Client: The target is the mercuric transport protein periplasmic component from Candidatus Thioglobus sp.: MLCMMLLVGGSAVALEKLKMVSLAVPTMNCAMCPITVSKSLMNIPGVQIVDAQLEEGIVQVSFNDQVTGIDAMTYATKMAGYPSYLIKE

My starting nanobody, numbered sequentially along the chain, is: QVQLQESGGGLVQSGGSLRLSCAASRNISNMISMGWYRQAPGNQRELVASIFWDGETYYVDSVKGRFTISRDIAENTVYLQMNSLNPEDTAVYYCKGLELYGSYAFDYWGKGTQVTVSS

Consultant: All the structures and outcomes here are model predictions, and none has been tested experimentally.

Client: The first round changes binder Ser33 to His, Ser50 to Tyr and Asp107 to Phe. True or false: predicted binding stays about equal?

Consultant: False; it is predicted to be far worse, with no reliable bound arrangement. Originally, Ser33 grazes target Glu56, Ser50 hydrogen-bonds to the target's Glu55 backbone, and Asp107 rests against target Ile87. Three larger side chains may crowd the interface, but none can be singled out.

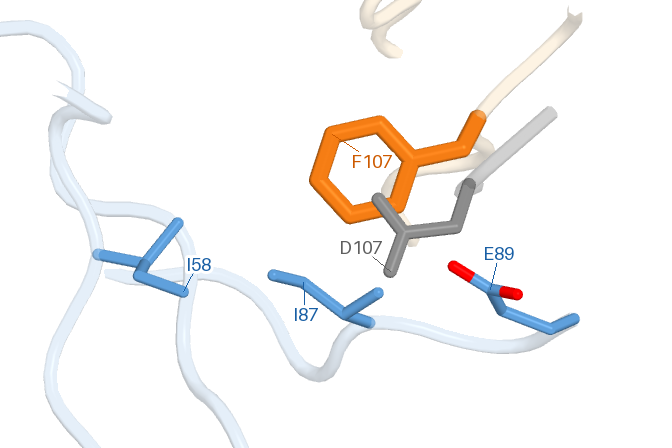
Binder Asp107 to Phe near target Ile58, Ile87 and Glu89, with the old side chain gray, the new one orange and target residues blue. In every panel, a dashed line is a polar contact in that particular model; some don't hold up in repeat predictions, and the text doesn't count them.

Client: Imagine only binder Tyr104 to Pro. How would predicted affinity compare with the starting design's?

Consultant: It comes out much lower, and the model cannot place the binder confidently. Tyr104, in the CDR3 loop, lies against target Leu86 and Lys88. Proline removes that ring and restricts the backbone, possibly disturbing neighboring binder Ala105, whose backbone hydrogen-bonds to both residues.

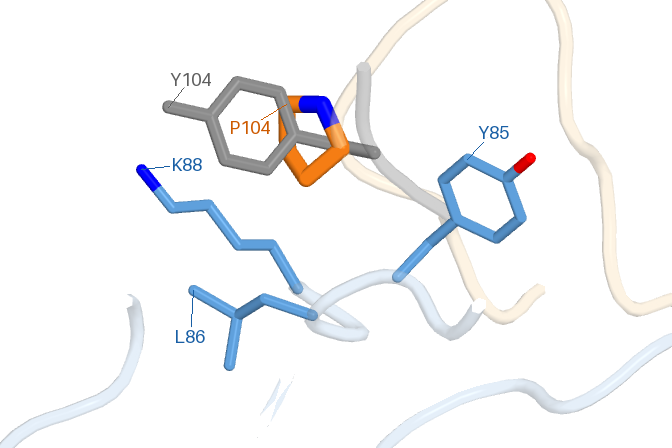
Binder Tyr104 to Pro beside target Tyr85, Leu86 and Lys88.

Client: I need something at least as good as the start. Do binder Asn30 to Asp, Ser33 to Val and Phe106 to Tyr together clear that bar?

Consultant: Yes, they are predicted to surpass it, and this becomes the current lead. The contacts don't explain why. Position 30 still has no steady partner, Val33 only grazes target Glu56, and Tyr106 meets target Lys88 as phenylalanine did. Binder Phe52 even loses target Glu56, and binder Asp54 loses its hydrogen bond to target Asn29.

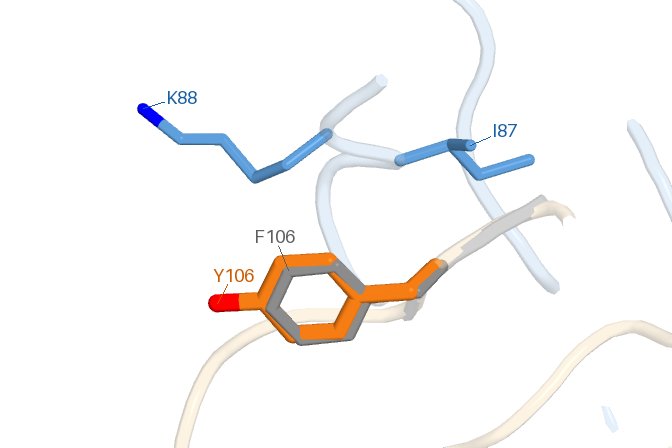
Binder Phe106 to Tyr beside target Ile87 and Lys88.

Client: Is predicted binding preserved, improved or reduced by binder Ser50 to Ile?

Consultant: Sharply reduced, with no dependable model of the complex. This CDR2 serine hydrogen-bonds to the backbone of Glu55, in a helical stretch of the target. Isoleucine has no hydroxyl and is bulkier, so the site probably needs something small and polar.

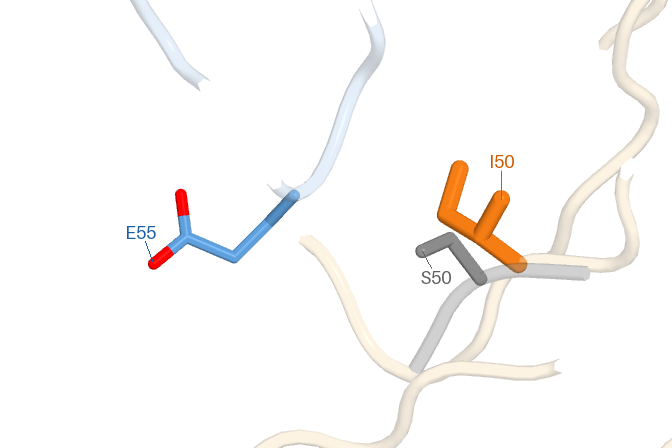
Binder Ser50 to Ile beside target Glu55.

Client: What is your best estimate for binder Glu56 to Ser, Tyr104 to Phe and Tyr106 to Trp: do they strengthen, weaken or preserve binding?

Consultant: They preserve it, by this estimate, so the lead stays. Both new rings keep their target partners, Leu86 and Lys88 for Phe104 and Lys88 for Trp106, suggesting that aromatic surface matters more than the hydroxyls. Ser56 gives up a faint contact with target Asn29. Binder Phe52 regains target Glu56, and binder Asp107 adds a backbone hydrogen bond with target Lys88.

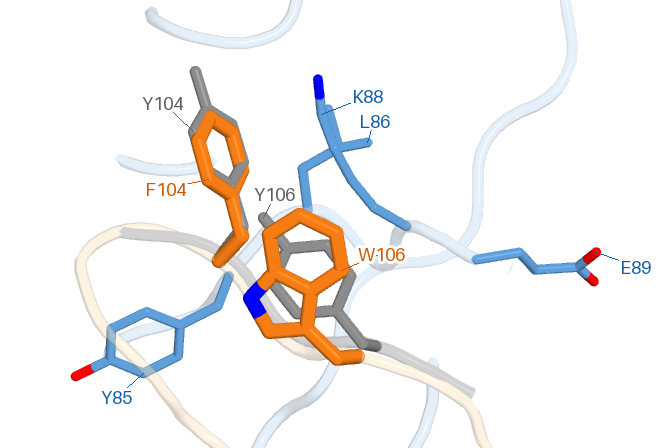
Binder Tyr104 to Phe and Tyr106 to Trp near target Tyr85, Leu86, Lys88 and Glu89.

Client: I'm tempted to drop the variant with binder Val33 to Ala, Ser50 to Phe and Glu56 to Lys. Would I miss a better binder?

Consultant: No, drop it; predicted binding declines steeply. Phe50 trades the hydrogen bond to target Glu55 for contact with target Glu56, and binder Phe52 makes the same switch of partners. Ala33 has no steady contact, and Lys56 only brushes target Asn29. Given the isoleucine result, I suspect position 50, though these changes aren't separated.

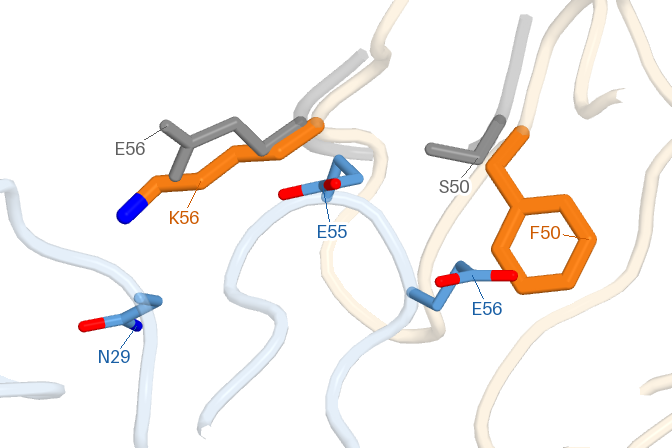
Binder Ser50 to Phe and Glu56 to Lys near target Asn29, Glu55 and Glu56.

Client: My claim is that binder Asp107 to Phe, alone, binds about as well as the current lead. True or false?

Consultant: True, as predicted, so the lead is unchanged. The ring keeps target Ile87 and also reaches Ile58, while binder Asp54 recovers its bond to target Asn29. Those additions bring no clear gain, but the result suggests the first round's trouble lay with its other changes.

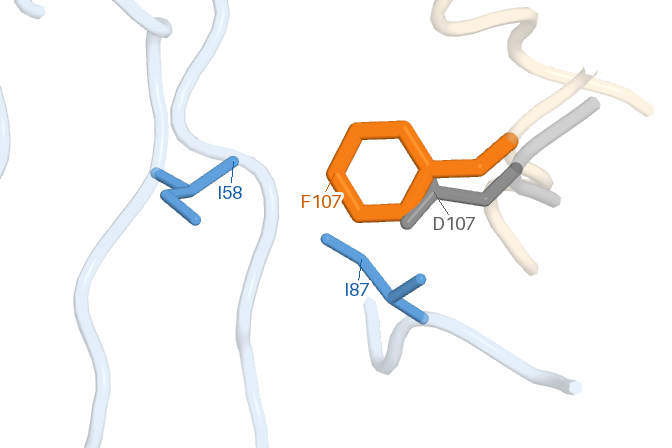
Binder Asp107 to Phe beside target Ile58 and Ile87.

Client: Suppose a version differs from the current lead only by binder Phe52 to Trp. How would its affinity compare?

Consultant: Its predicted affinity is comparable, and the lead stands. Phe52 sits against target Glu55 and Gly57. Tryptophan keeps Gly57, leaves Glu55, reaches Pro26, Met28, Asn29 and Leu54, and hydrogen-bonds to the Leu54 backbone. Binder Asp54 again bonds to target Asn29. Losing Glu55 may offset these gains; a wider footprint need not be better.

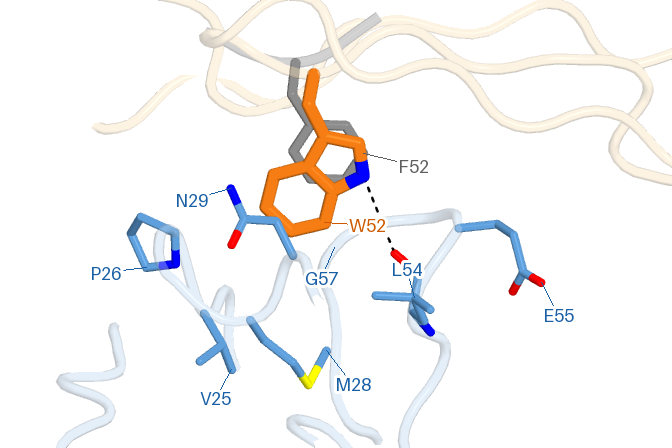
Binder Phe52 to Trp among target Pro26, Met28, Asn29, Leu54, Glu55 and Gly57.

Client: Does binder Ala105 to Trp at least match the current lead?

Consultant: No, it is predicted to fall far short, and no convincing complex emerges. Ala105 pairs its backbone with target Leu86 and Lys88 while nestling against Ile87. Such strand-like pairing holds the chains close, probably leaving no room for tryptophan.

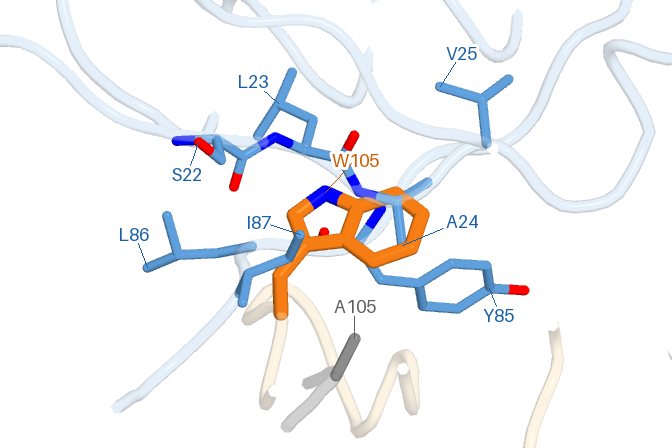
Binder Ala105 to Trp, overlaid on the earlier design's pose, near target Ala24, Tyr85, Leu86 and Ile87.

Client: With binder Asp107 to Pro, is binding preserved, improved or reduced?

Consultant: Improved, in the prediction, making this the current lead. Proline rests on target Ile87 as aspartate did, while binder Leu98 loses contact with target Ala24. Since phenylalanine brought no gain here, hydrophobicity alone seems insufficient. Proline may instead steady CDR3 in its bound shape.

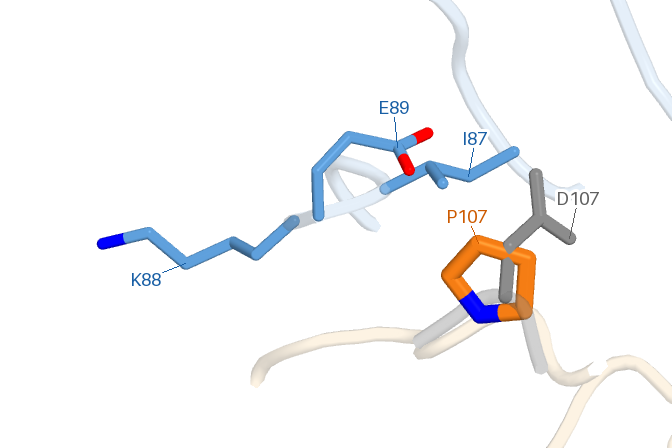
Binder Asp107 to Pro near target Ile87, Lys88 and Glu89.

Client: Would you estimate that binder Val33 to Phe, Ser50 to Met and Ala105 to Gly strengthen, weaken or preserve binding?

Consultant: They weaken it greatly, by this estimate, leaving the binder's placement uncertain. Methionine cannot reproduce serine's hydrogen bond to target Glu55. Glycine removes the methyl group by target Ile87 and may loosen the backbone pairing, while phenylalanine adds bulk near target Glu56. Any of these could contribute.

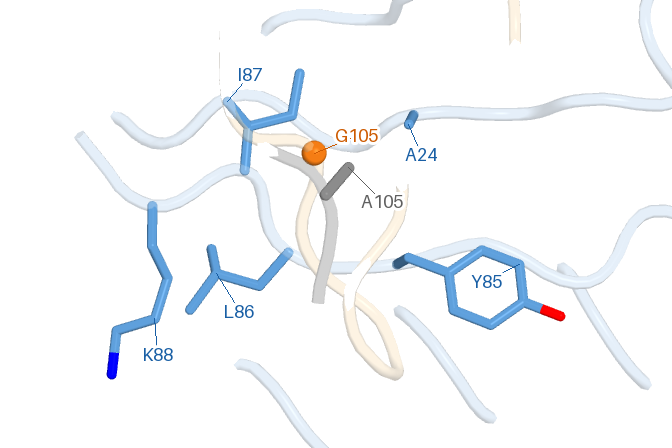
Binder Ala105 to Gly, overlaid on the earlier design's pose, near target Ala24, Leu86, Ile87 and Lys88.

Client: If I skip binder Ser50 to Leu with Tyr58 to Leu and Ser103 to Arg, am I missing a better binder?

Consultant: No; expected binding drops heavily, and there is no trustworthy bound structure. In the current lead, Tyr58 lies against target Leu54 and Glu55 and hydrogen-bonds to the Asn29 backbone. Neither leucine can make the side-chain hydrogen bond it replaces. Ser103 only skims target Tyr85 and Leu86, and arginine's own effect is unknown.

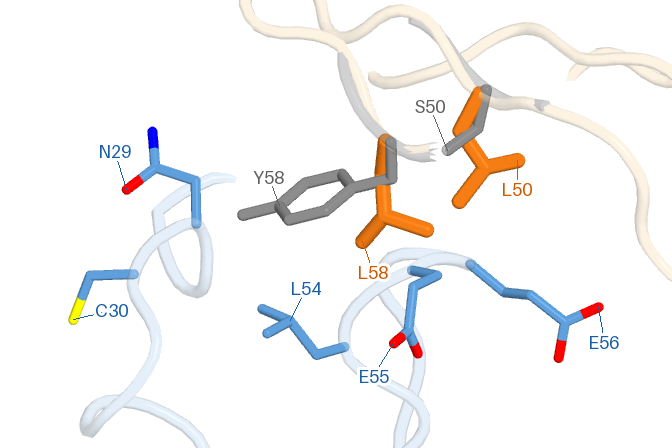
Binder Tyr58 to Leu and Ser50 to Leu, overlaid on the earlier design's pose, near target Asn29, Leu54, Glu55 and Glu56.

Client: True or false: binder Ser103 to Glu binds about as well as the current lead?

Consultant: True, the predictions are about equal, and the lead stays. Glutamate touches target Tyr85 and Leu86 as lightly as serine does. This side chain seems peripheral enough to accept extra length and a negative charge.

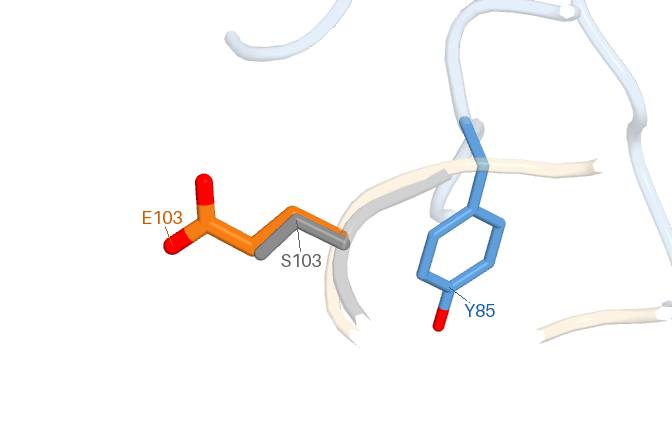
Binder Ser103 to Glu beside target Tyr85.

Client: Picture the current lead with binder Tyr58 to Ile, Ser103 to Gln and Tyr106 to His. Where would its affinity fall?

Consultant: Far lower, the model predicts. Ile58 keeps target Leu54 and Glu55 but loses the Asn29 hydrogen bond, and binder Phe52 slips off target Glu55. His106 exchanges packing against target Lys88 for a hydrogen bond to its backbone, while Gln103 stays peripheral. Either 58 or 106 could be responsible.

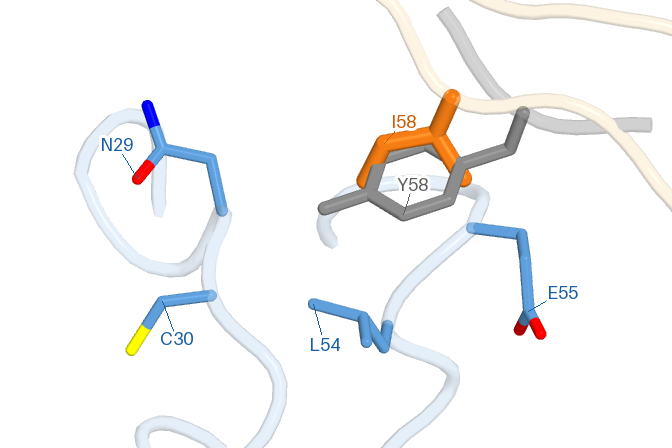
Binder Tyr58 to Ile near target Asn29, Cys30, Leu54 and Glu55.

Client: Does binder Tyr58 to Leu, by itself, meet the bar set by the current lead?

Consultant: No, its predicted binding falls well short. As with isoleucine, target Leu54 and Glu55 remain in contact, but the Asn29 bond disappears and binder Phe52 leaves target Glu55. Hydrophobic bulk appears inadequate here. Tyrosine's hydroxyl may matter, as may its flat ring supporting the neighboring contacts.

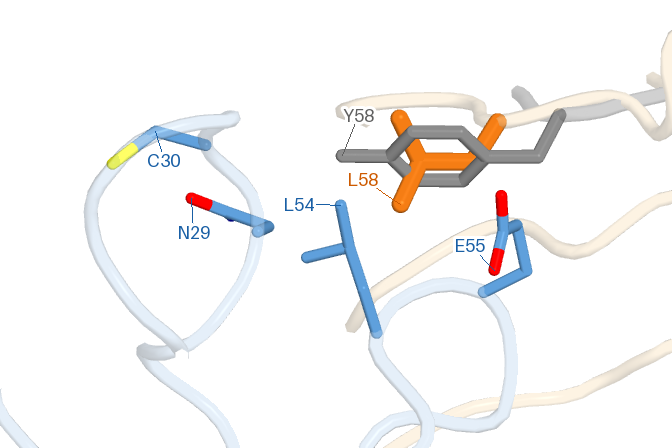
Binder Tyr58 to Leu near target Asn29, Cys30, Leu54 and Glu55.

Client: Is binding preserved, improved or reduced on returning binder Tyr106 to Phe?

Consultant: Preserved, according to the model, so the lead keeps tyrosine. Either ring lies against target Lys88, making the hydroxyl look dispensable. That hints that the third round's gain came from Asp30 or Val33, although neither is examined alone.

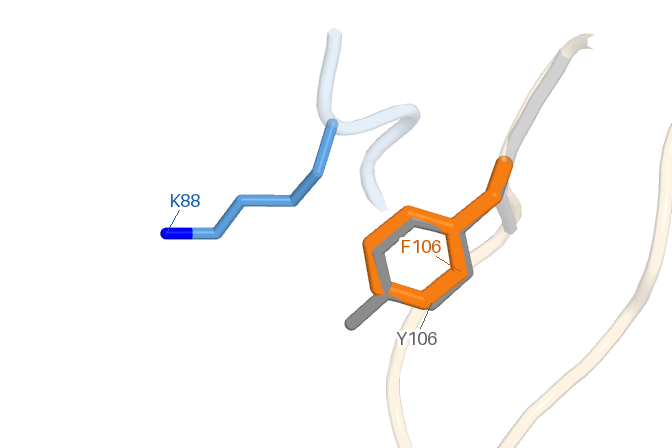
Binder Tyr106 to Phe beside target Lys88.

Client: What is your estimate for binder Leu98 to Ala: stronger, weaker or unchanged binding?

Consultant: Much weaker, by this estimate. Leu98, in CDR3, presses on target Ile87, whereas alanine makes no steady contact. Binder Phe52 also loses target Glu55, and a new backbone hydrogen bond between binder Ser103 and target Leu86 doesn't compensate. Shortening the side chain probably leaves a gap at a hydrophobic patch.

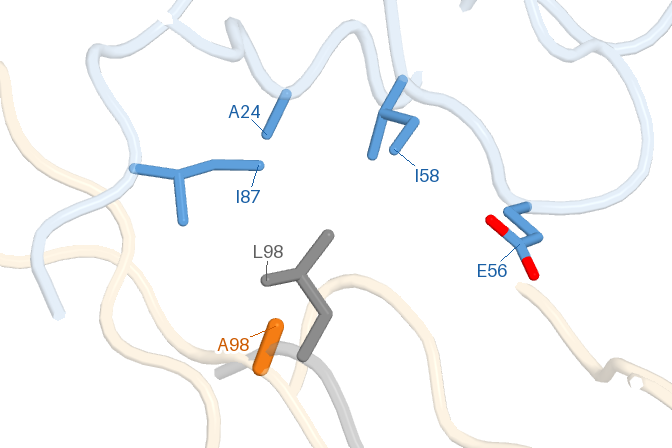
Binder Leu98 to Ala near target Ala24, Glu56, Ile58 and Ile87.

Client: I'm inclined to leave out binder Glu56 to Arg. Would that mean missing a better binder?

Consultant: Yes, keep it; it is predicted to bind better and becomes the current lead. Glutamate only brushes target Asn29. Arginine lies against that residue and hydrogen-bonds to the backbones of target Pro26 and Met28, while binder Phe52 regains target Glu56. Its long reach and hydrogen-bond donors plausibly suit this loop's carbonyls. Lysine, in a different combination, made no such bonds.

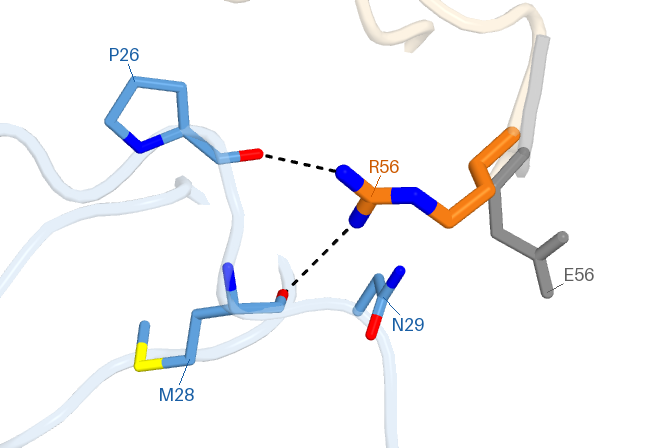
Binder Glu56 to Arg beside target Pro26, Met28 and Asn29.

Client: Which design is best overall?

Consultant: That one, carrying Asn30 to Asp, Ser33 to Val, Glu56 to Arg, Phe106 to Tyr and Asp107 to Pro. It is predicted to bind far better than the start, with a confidently modelled interface. Its sequence is: QVQLQESGGGLVQSGGSLRLSCAASRNISDMIVMGWYRQAPGNQRELVASIFWDGRTYYVDSVKGRFTISRDIAENTVYLQMNSLNPEDTAVYYCKGLELYGSYAYPYWGKGTQVTVSS

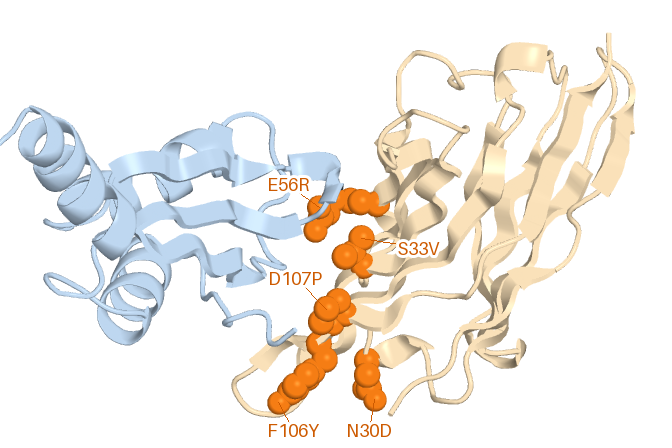
The whole final complex, with the target pale blue, the binder pale orange and side chains that differ from the start as orange spheres.

Client: So what does this target want from a binder?

Consultant: Along target Tyr85 to Lys88, the predictions favor backbone pairing through a small binder Ala105, aromatic rings at 104 and 106, and Leu98 and Pro107 against target Ile87. Around target Leu54 to Gly57, they favor the small, polar binder Ser50, Tyr58, and an aromatic ring at 52. At the target's Pro26 to Asn29 loop, they favor binder Arg56 bonding to the backbone. Binder Ile32 and Trp53 also meet target Pro26, while Tyr37, Leu47 and Leu100 meet target Glu56, Glu55 and Tyr85 respectively, but their alternatives are unexplored.

On the binder, the predictions argue against bulky replacements at 50, aliphatic residues at 58, proline at 104, tryptophan at 105 and trimming Leu98 to alanine.